# Side-chain replacements in a nanobody against an AsnC/Lrp ligand binding domain

The target was a transcription regulator AsnC/Lrp ligand binding domain-containing protein from Planctomycetota.

Target sequence: MAVKAYILVDITTGVKTQEILDKLNSIAGVKTAEAVSGPHDIVVVVETADLKSLGNLVLSRVRTITGVTKTITCCCVQ

Starting nanobody, numbered sequentially along the chain: QVQLQESGGGLVQPGGSLRLSCIASGRTSSIFTMGWFRQVPGKERTFVSGIMWRLGIPYYVNSVKGRFTISRDRAKNTVYLQMNSLKPEDTAVYYCAADDNYDGELYWGQGTQVTVSS

The two are predicted to dock like this:
Amino acid sequence: MAVKAYILVDITTGVKTQEILDKLNSIAGVKTAEAVSGPHDIVVVVETADLKSLGNLVLSRVRTITGVTKTITCCCVQ
Amino acid sequence: QVQLQESGGGLVQPGGSLRLSCIASGRTSSIFTMGWFRQVPGKERTFVSGIMWRLGIPYYVNSVKGRFTISRDRAKNTVYLQMNSLKPEDTAVYYCAADDNYDGELYWGQGTQVTVSS
Repeated sequence: MAVKAYILVDITTGVKTQEILDKLNSIAGVKTAEAVSGPHDIVVVVETADLKSLGNLVLSRVRTITGVTKTITCCCVQ
Repeated sequence: QVQLQESGGGLVQPGGSLRLSCIASGRTSSIFTMGWFRQVPGKERTFVSGIMWRLGIPYYVNSVKGRFTISRDRAKNTVYLQMNSLKPEDTAVYYCAADDNYDGELYWGQGTQVTVSS
């Protein structure tokens, strides 16, 4: 069953946000990545084939982008 | 808030096996996924394998599929990496990592050396 999730992303100060957005939007499974106002810096919408693909995307692709300091994954339950 | 301690590294001949362990302590209730990375001197840390913590569903980089098996024991707060059919290119420092959904941090262990050589 396909999995949809929202990833809340914080980035380090002094980085070029657009460069991080470009890298995020290049990841297979990322539908959108947008800079936001509020307690987090970027919201990423992802769709993956299954839950393990979501875990893999977060751990191996998102968290490995230089400048990404925190991620919180909100998996859609429906 | 999460502490990770790896063990099980060592020297082994090509074709041999090792089992790495990573014990998690502290606030572990919100761990989303855990896994292993490895690093060769002078290069970036690279992903090896992960596991969805609650459901125990494993995932791997292609180069280790069929040779490495990740598993976890929730009662012991421990993740294991069984490494079989080891090759010289598997030589690296192996790091345990935990993705915590409460504070958004990625926690790391200290690393354990794996050396595969004749």

All structures and binding effects here were predicted by a model, and experiments might show something different.

## Candidate 1: Y59T

The starting design was the first template. Its CDR2 residue Y59 lay against target helix residues G55 and N56 and hydrogen-bonded to the G55 backbone. With threonine there, predicted binding was far weaker. No reliable complex emerged, perhaps because threonine is too short to cover the helix.

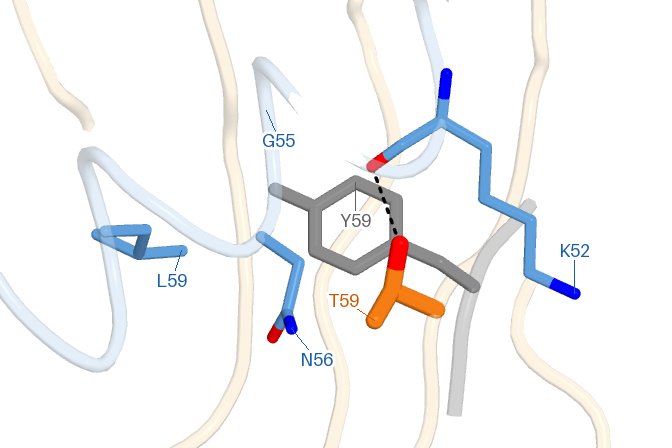
Y59T beside target G55, N56 and L59, with the old side chain gray, the new one orange and target residues blue. Throughout, dashed lines are the polar contacts of just the one model drawn; only those that persist from model to model count as bonds in the text.

## Candidate 2: Y59F

Phenylalanine at the same position removed only the hydroxyl of Y59. This candidate was a better predicted binder and became the template. F59 gave up the hydrogen bond, kept target G55 and N56, and reached target L59. Nanobody F32 and T33 also met target G55, with T33 leaving target L59. Nonpolar packing was apparently worth more here than the hydrogen bond.

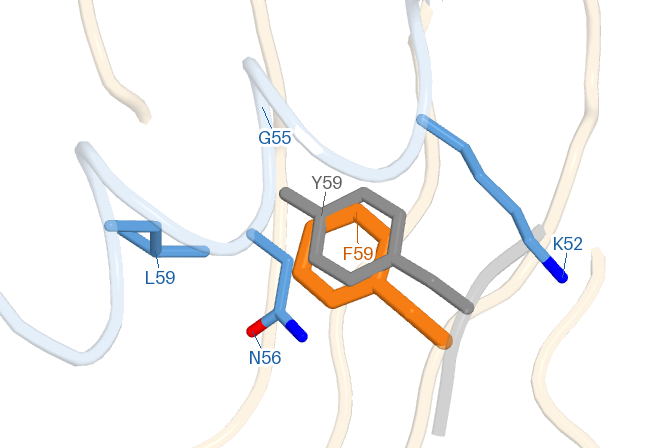
Y59F with target K52, G55, N56 and L59.

## Candidate 3: G35A and N101Y

CDR1 residue G35 only grazed target L59, while N101 in CDR3 touched target T73 and hydrogen-bonded to its backbone. Enlarging both was predicted to be strongly deleterious. The model could not place the nanobody with confidence, and either crowding or a lost hydrogen bond could have been responsible.

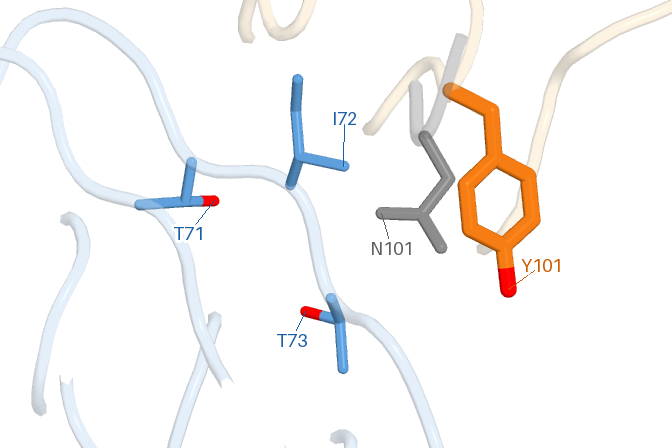
N101Y near target T71, I72 and T73.

## Candidate 4: I57V and D99E

I57 in CDR2 rested on target K52, and D99 in CDR3 formed a salt bridge with target loop residue R63. Shortening the first and lengthening the second gave weaker predicted binding. Both interactions survived, and E99 reached target L59. However, nanobody F32 and T33 lost target G55, and framework F37 lost target T64, suggesting a less snug fit.

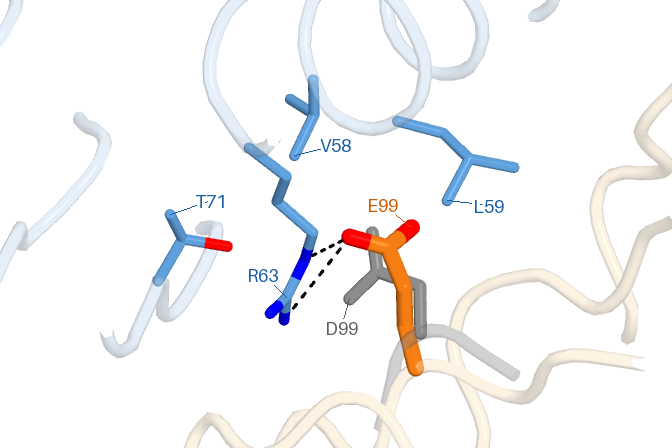
D99E with target V58, L59, R63 and T71.

## Candidate 5: F32Y and F59Y

CDR1 residue F32 covered target L54, G55 and T73, and F59 covered target G55, N56 and L59. With a hydroxyl on each ring, the candidate was far inferior by the score and had no dependable pose. It differed from the starting design only by F32Y, so that hydroxyl probably suited its largely nonpolar surroundings poorly.

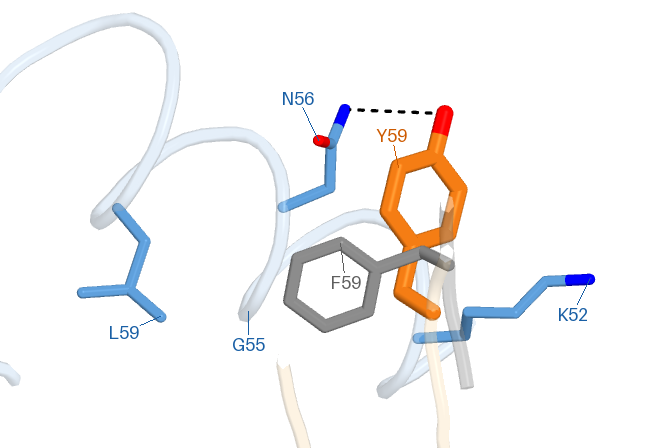
F59Y alongside target K52, G55, N56 and L59.

## Candidate 6: G104A and L106F

In CDR3, G104 made backbone hydrogen bonds to target R63 and strand residue T71, while L106 leaned on target R63. Adding bulk at both produced a much poorer predicted binder, with no trustworthy docking. The loop may have had little room to spare, though neither replacement could be blamed alone.

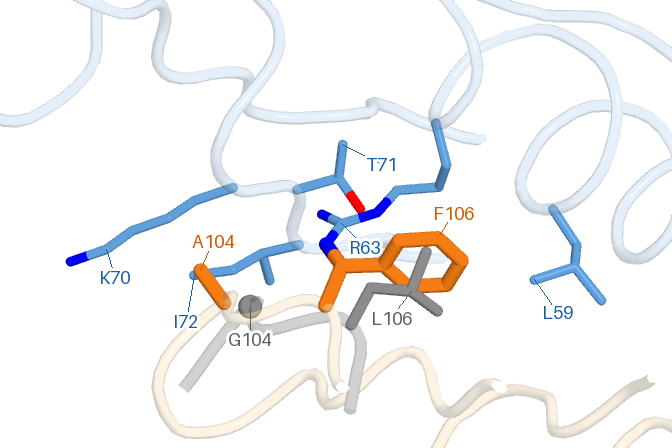
G104A and L106F near target L59, R63, K70 and T71.

## Candidate 7: F32L and F59Y

Leucine replaced the F32 ring that lay on target L54, G55 and T73, and F59 on the target helix again reverted to tyrosine. Predicted binding was much weaker, and the pose was uncertain. F32L was the sole difference from the starting design, suggesting that hydrophobicity without a flat ring was insufficient.

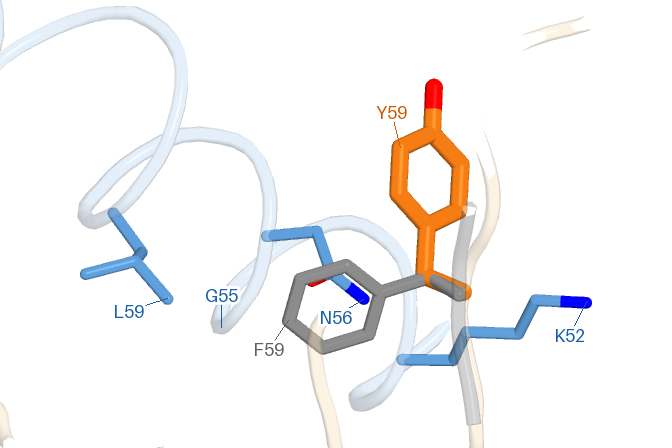
F59Y next to target K52, G55, N56 and L59.

## Candidate 8: F59H

Histidine put a smaller, polar ring where F59 met target G55, N56 and L59. The replacement was predicted to be highly deleterious and yielded no credible complex. Together with the threonine result, this suggested that the helix favored a larger, less polar ring.

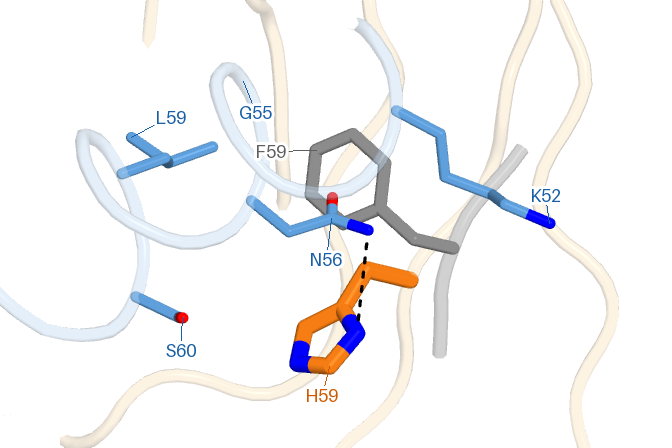
F59H with target G55, N56, L59 and S60.

## Candidate 9: D99Y

Tyrosine replaced nanobody D99, the salt-bridge partner of target R63. By the score, this was far inferior to the template, and no convincing pose was found. A bulky neutral ring probably could not stand in for a carboxylate beside arginine.

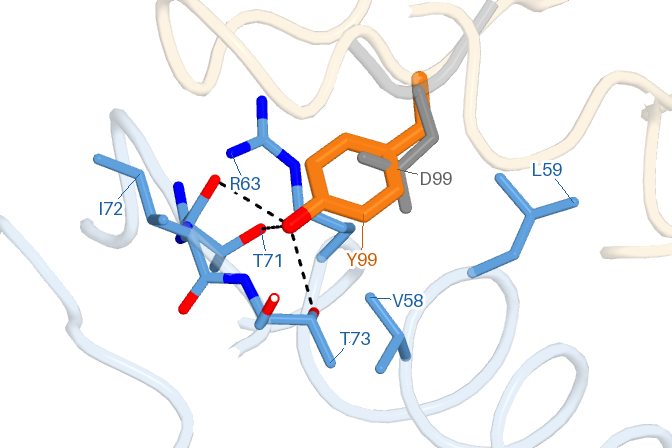
D99Y near target L59, R63 and T71.

## Candidate 10: F59Y and G104S

The reversion of F59 on the target helix was paired with serine at G104, whose backbone bonded to target R63 and T71. The result was a far poorer predicted binder without a reliable pose. Only G104S separated it from the starting design. Glycine likely allowed a close approach or backbone shape that a side chain would hinder.

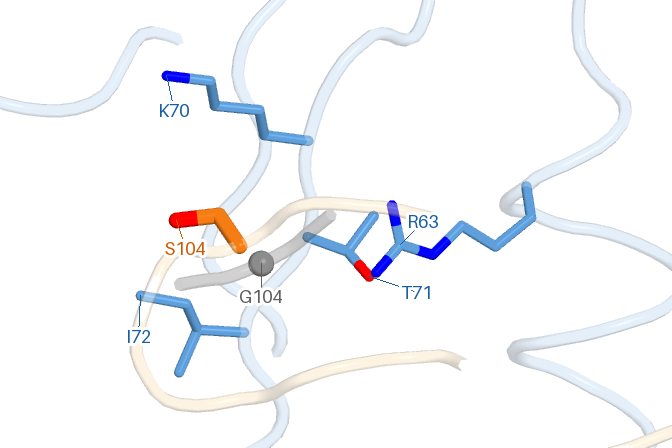
G104S beside target R63, K70, T71 and I72.

## Candidate 11: F59Y and E105K

F59, on target G55, N56 and L59, became tyrosine, while CDR3 residue E105, salt-bridged to target K70, became lysine. Predicted binding was weaker. Y59 regained its hydrogen bond and touched target K52 but lost target L59, and nanobody F32 and T33 left target G55. K105 still touched target K70 without a salt bridge. Like charges may have hurt, but the reversion alone could explain a decline.

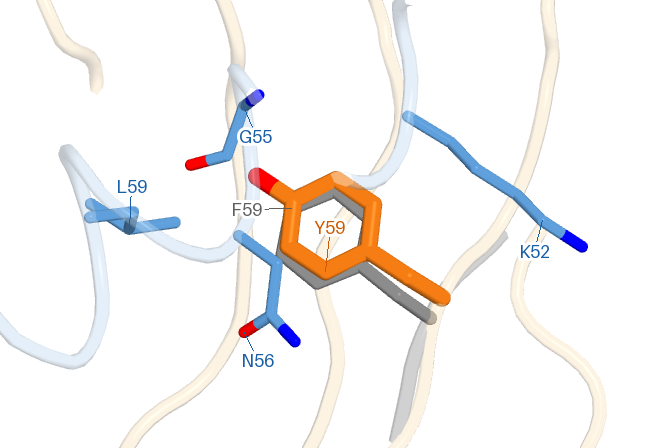
F59Y with target K52, G55, N56 and L59.

## Candidate 12: L55N

CDR2 residue L55, which packed against target helix residue L51, became a polar asparagine. This was predicted to be beneficial, and the candidate became the template. N55 scarcely reached target L51, so the contacts did not explain the gain. Asparagine may have suited the loop's shape or solvent exposure better.

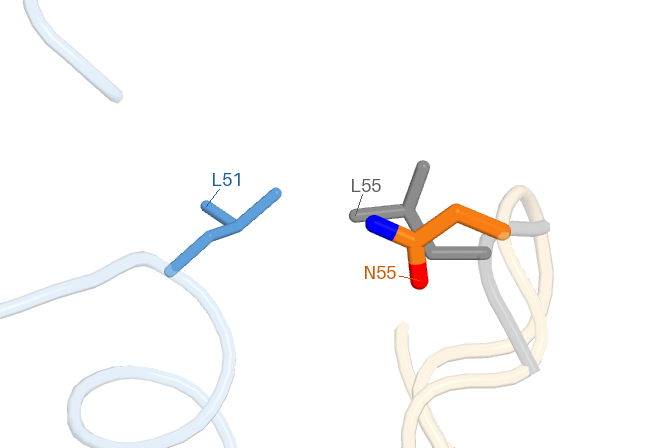
L55N beside target L51.

## Candidate 13: E105P

In this template, E105 had a backbone hydrogen bond to target R63 as well as its salt bridge with target K70. Proline made predicted binding far weaker. P105 touched target K70 but kept neither bond. Its lack of both a charge and a backbone NH was the likely cause.

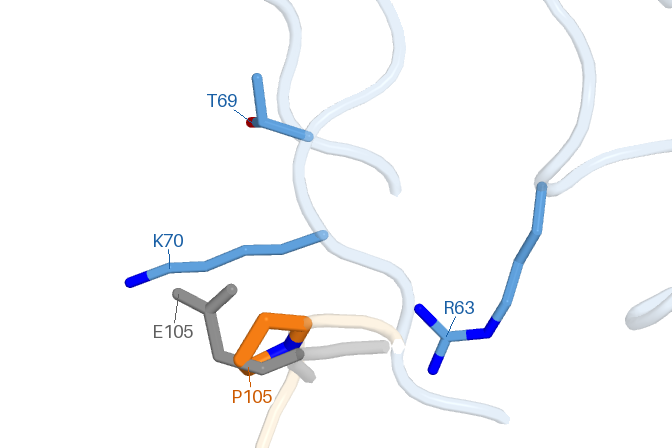
E105P with target R63, T69 and K70.

## Candidate 14: R54S and D103E

R54 in CDR2 had no lasting target contact, and D103 in CDR3 only brushed target K70. The double replacement was superior by the score and became the template. S54 stayed clear of the target, E103 grazed target K70 and I72, and nanobody D100 gained a backbone hydrogen bond to target R63. CDR3 may have settled better, or losing a positive charge may have helped near this basic site. The two effects were not separated.

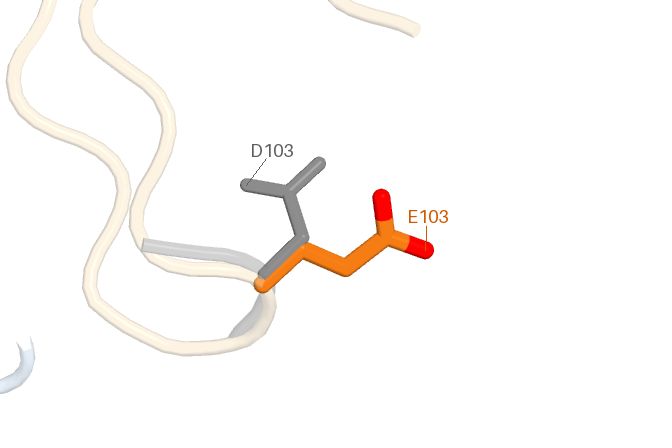
D103E, with no target residue close enough to be drawn.

## Candidate 15: L106Q

Polar glutamine replaced nanobody L106, which lay against target R63. This made a much poorer predicted binder. Q106 still touched that arginine, but the new D100 hydrogen bond disappeared, as did the contacts of nanobody F32 and T33 with target G55. Leucine probably braced the arginine's aliphatic stem and helped seat the loop.

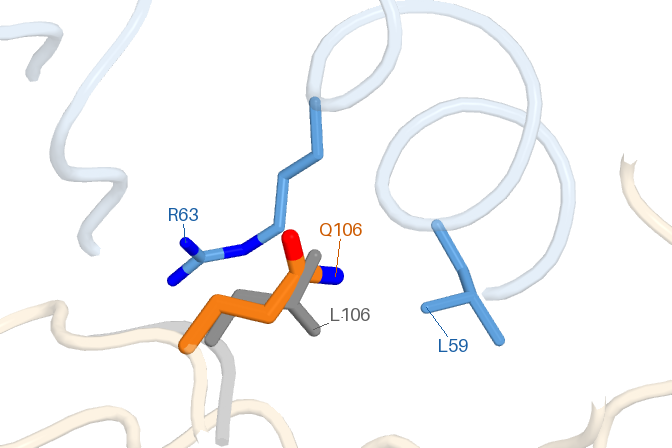
L106Q near target L59 and R63.

## Candidate 16: E105D

Nanobody E105, bonded to target R63 and K70, was shortened by one carbon. The replacement was predicted to be about neutral, and the template was kept. D105 retained the backbone hydrogen bond and salt bridge but no longer packed on target K70, which gained a hydrogen bond from the nanobody's E103 backbone. Charge seemed to matter more than length.

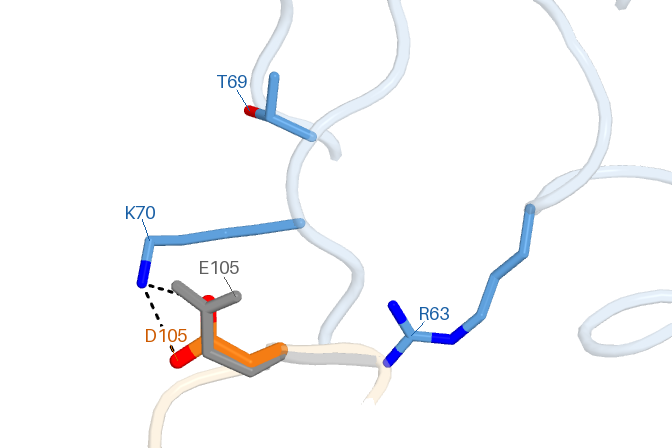
E105D with target R63, T69 and K70.

## Candidate 17: M52R

CDR2 residue M52, nestled against target L51, K52 and G55, became arginine. Predicted binding was far weaker, and the complex could not be modelled confidently. A positive charge was probably ill suited to a nonpolar patch bordered by lysine.

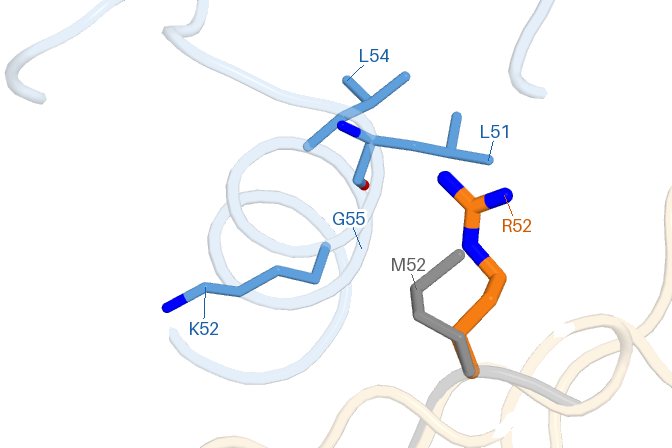
M52R laid onto the earlier design's pose, with target L51, K52, L54 and G55.

## The resulting design

Candidate 14 was the best overall, carrying R54S, L55N, Y59F and D103E. It was a far better predicted binder than the starting design, with a confidently modelled interface.

Final sequence: QVQLQESGGGLVQPGGSLRLSCIASGRTSSIFTMGWFRQVPGKERTFVSGIMWSNGIPFYVNSVKGRFTISRDRAKNTVYLQMNSLKPEDTAVYYCAADDNYEGELYWGQGTQVTVSS

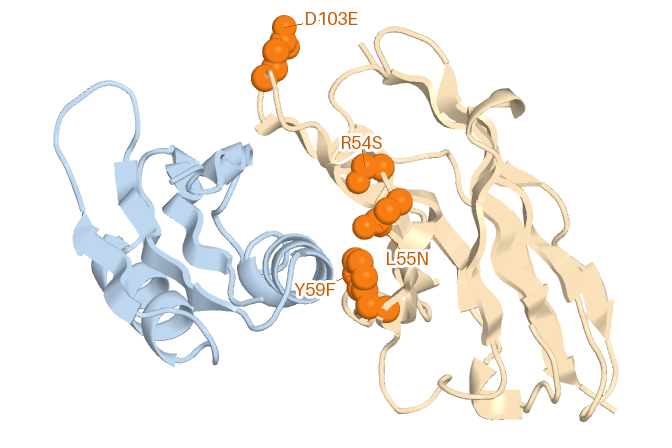
The final complex, with the target pale blue, the nanobody pale orange and side chains that differ from the start as orange spheres.

## What the predictions favored at this target

Along the target helix from L51 to S60, the predictions favored nonpolar cover from the nanobody: phenylalanine at 32 and 59 and methionine at 52. I57 and framework F37 and F47 added packing, although none was varied alone.

At target R63 and the strand from K70 to T73, they favored a CDR3 with acidic side chains at 99 and 105, glycine at 104 and leucine at 106. Either acid served at 105, while N101, also never varied alone, hydrogen-bonded to the target strand. The nanobody's peripheral positions 54, 55 and 103 accepted polar replacements.

The replacements to avoid, by these predictions, were small or polar side chains at nanobody position 59, tyrosine or leucine at 32, arginine at 52, tyrosine at 99, added bulk at 104, proline at 105 and glutamine at 106.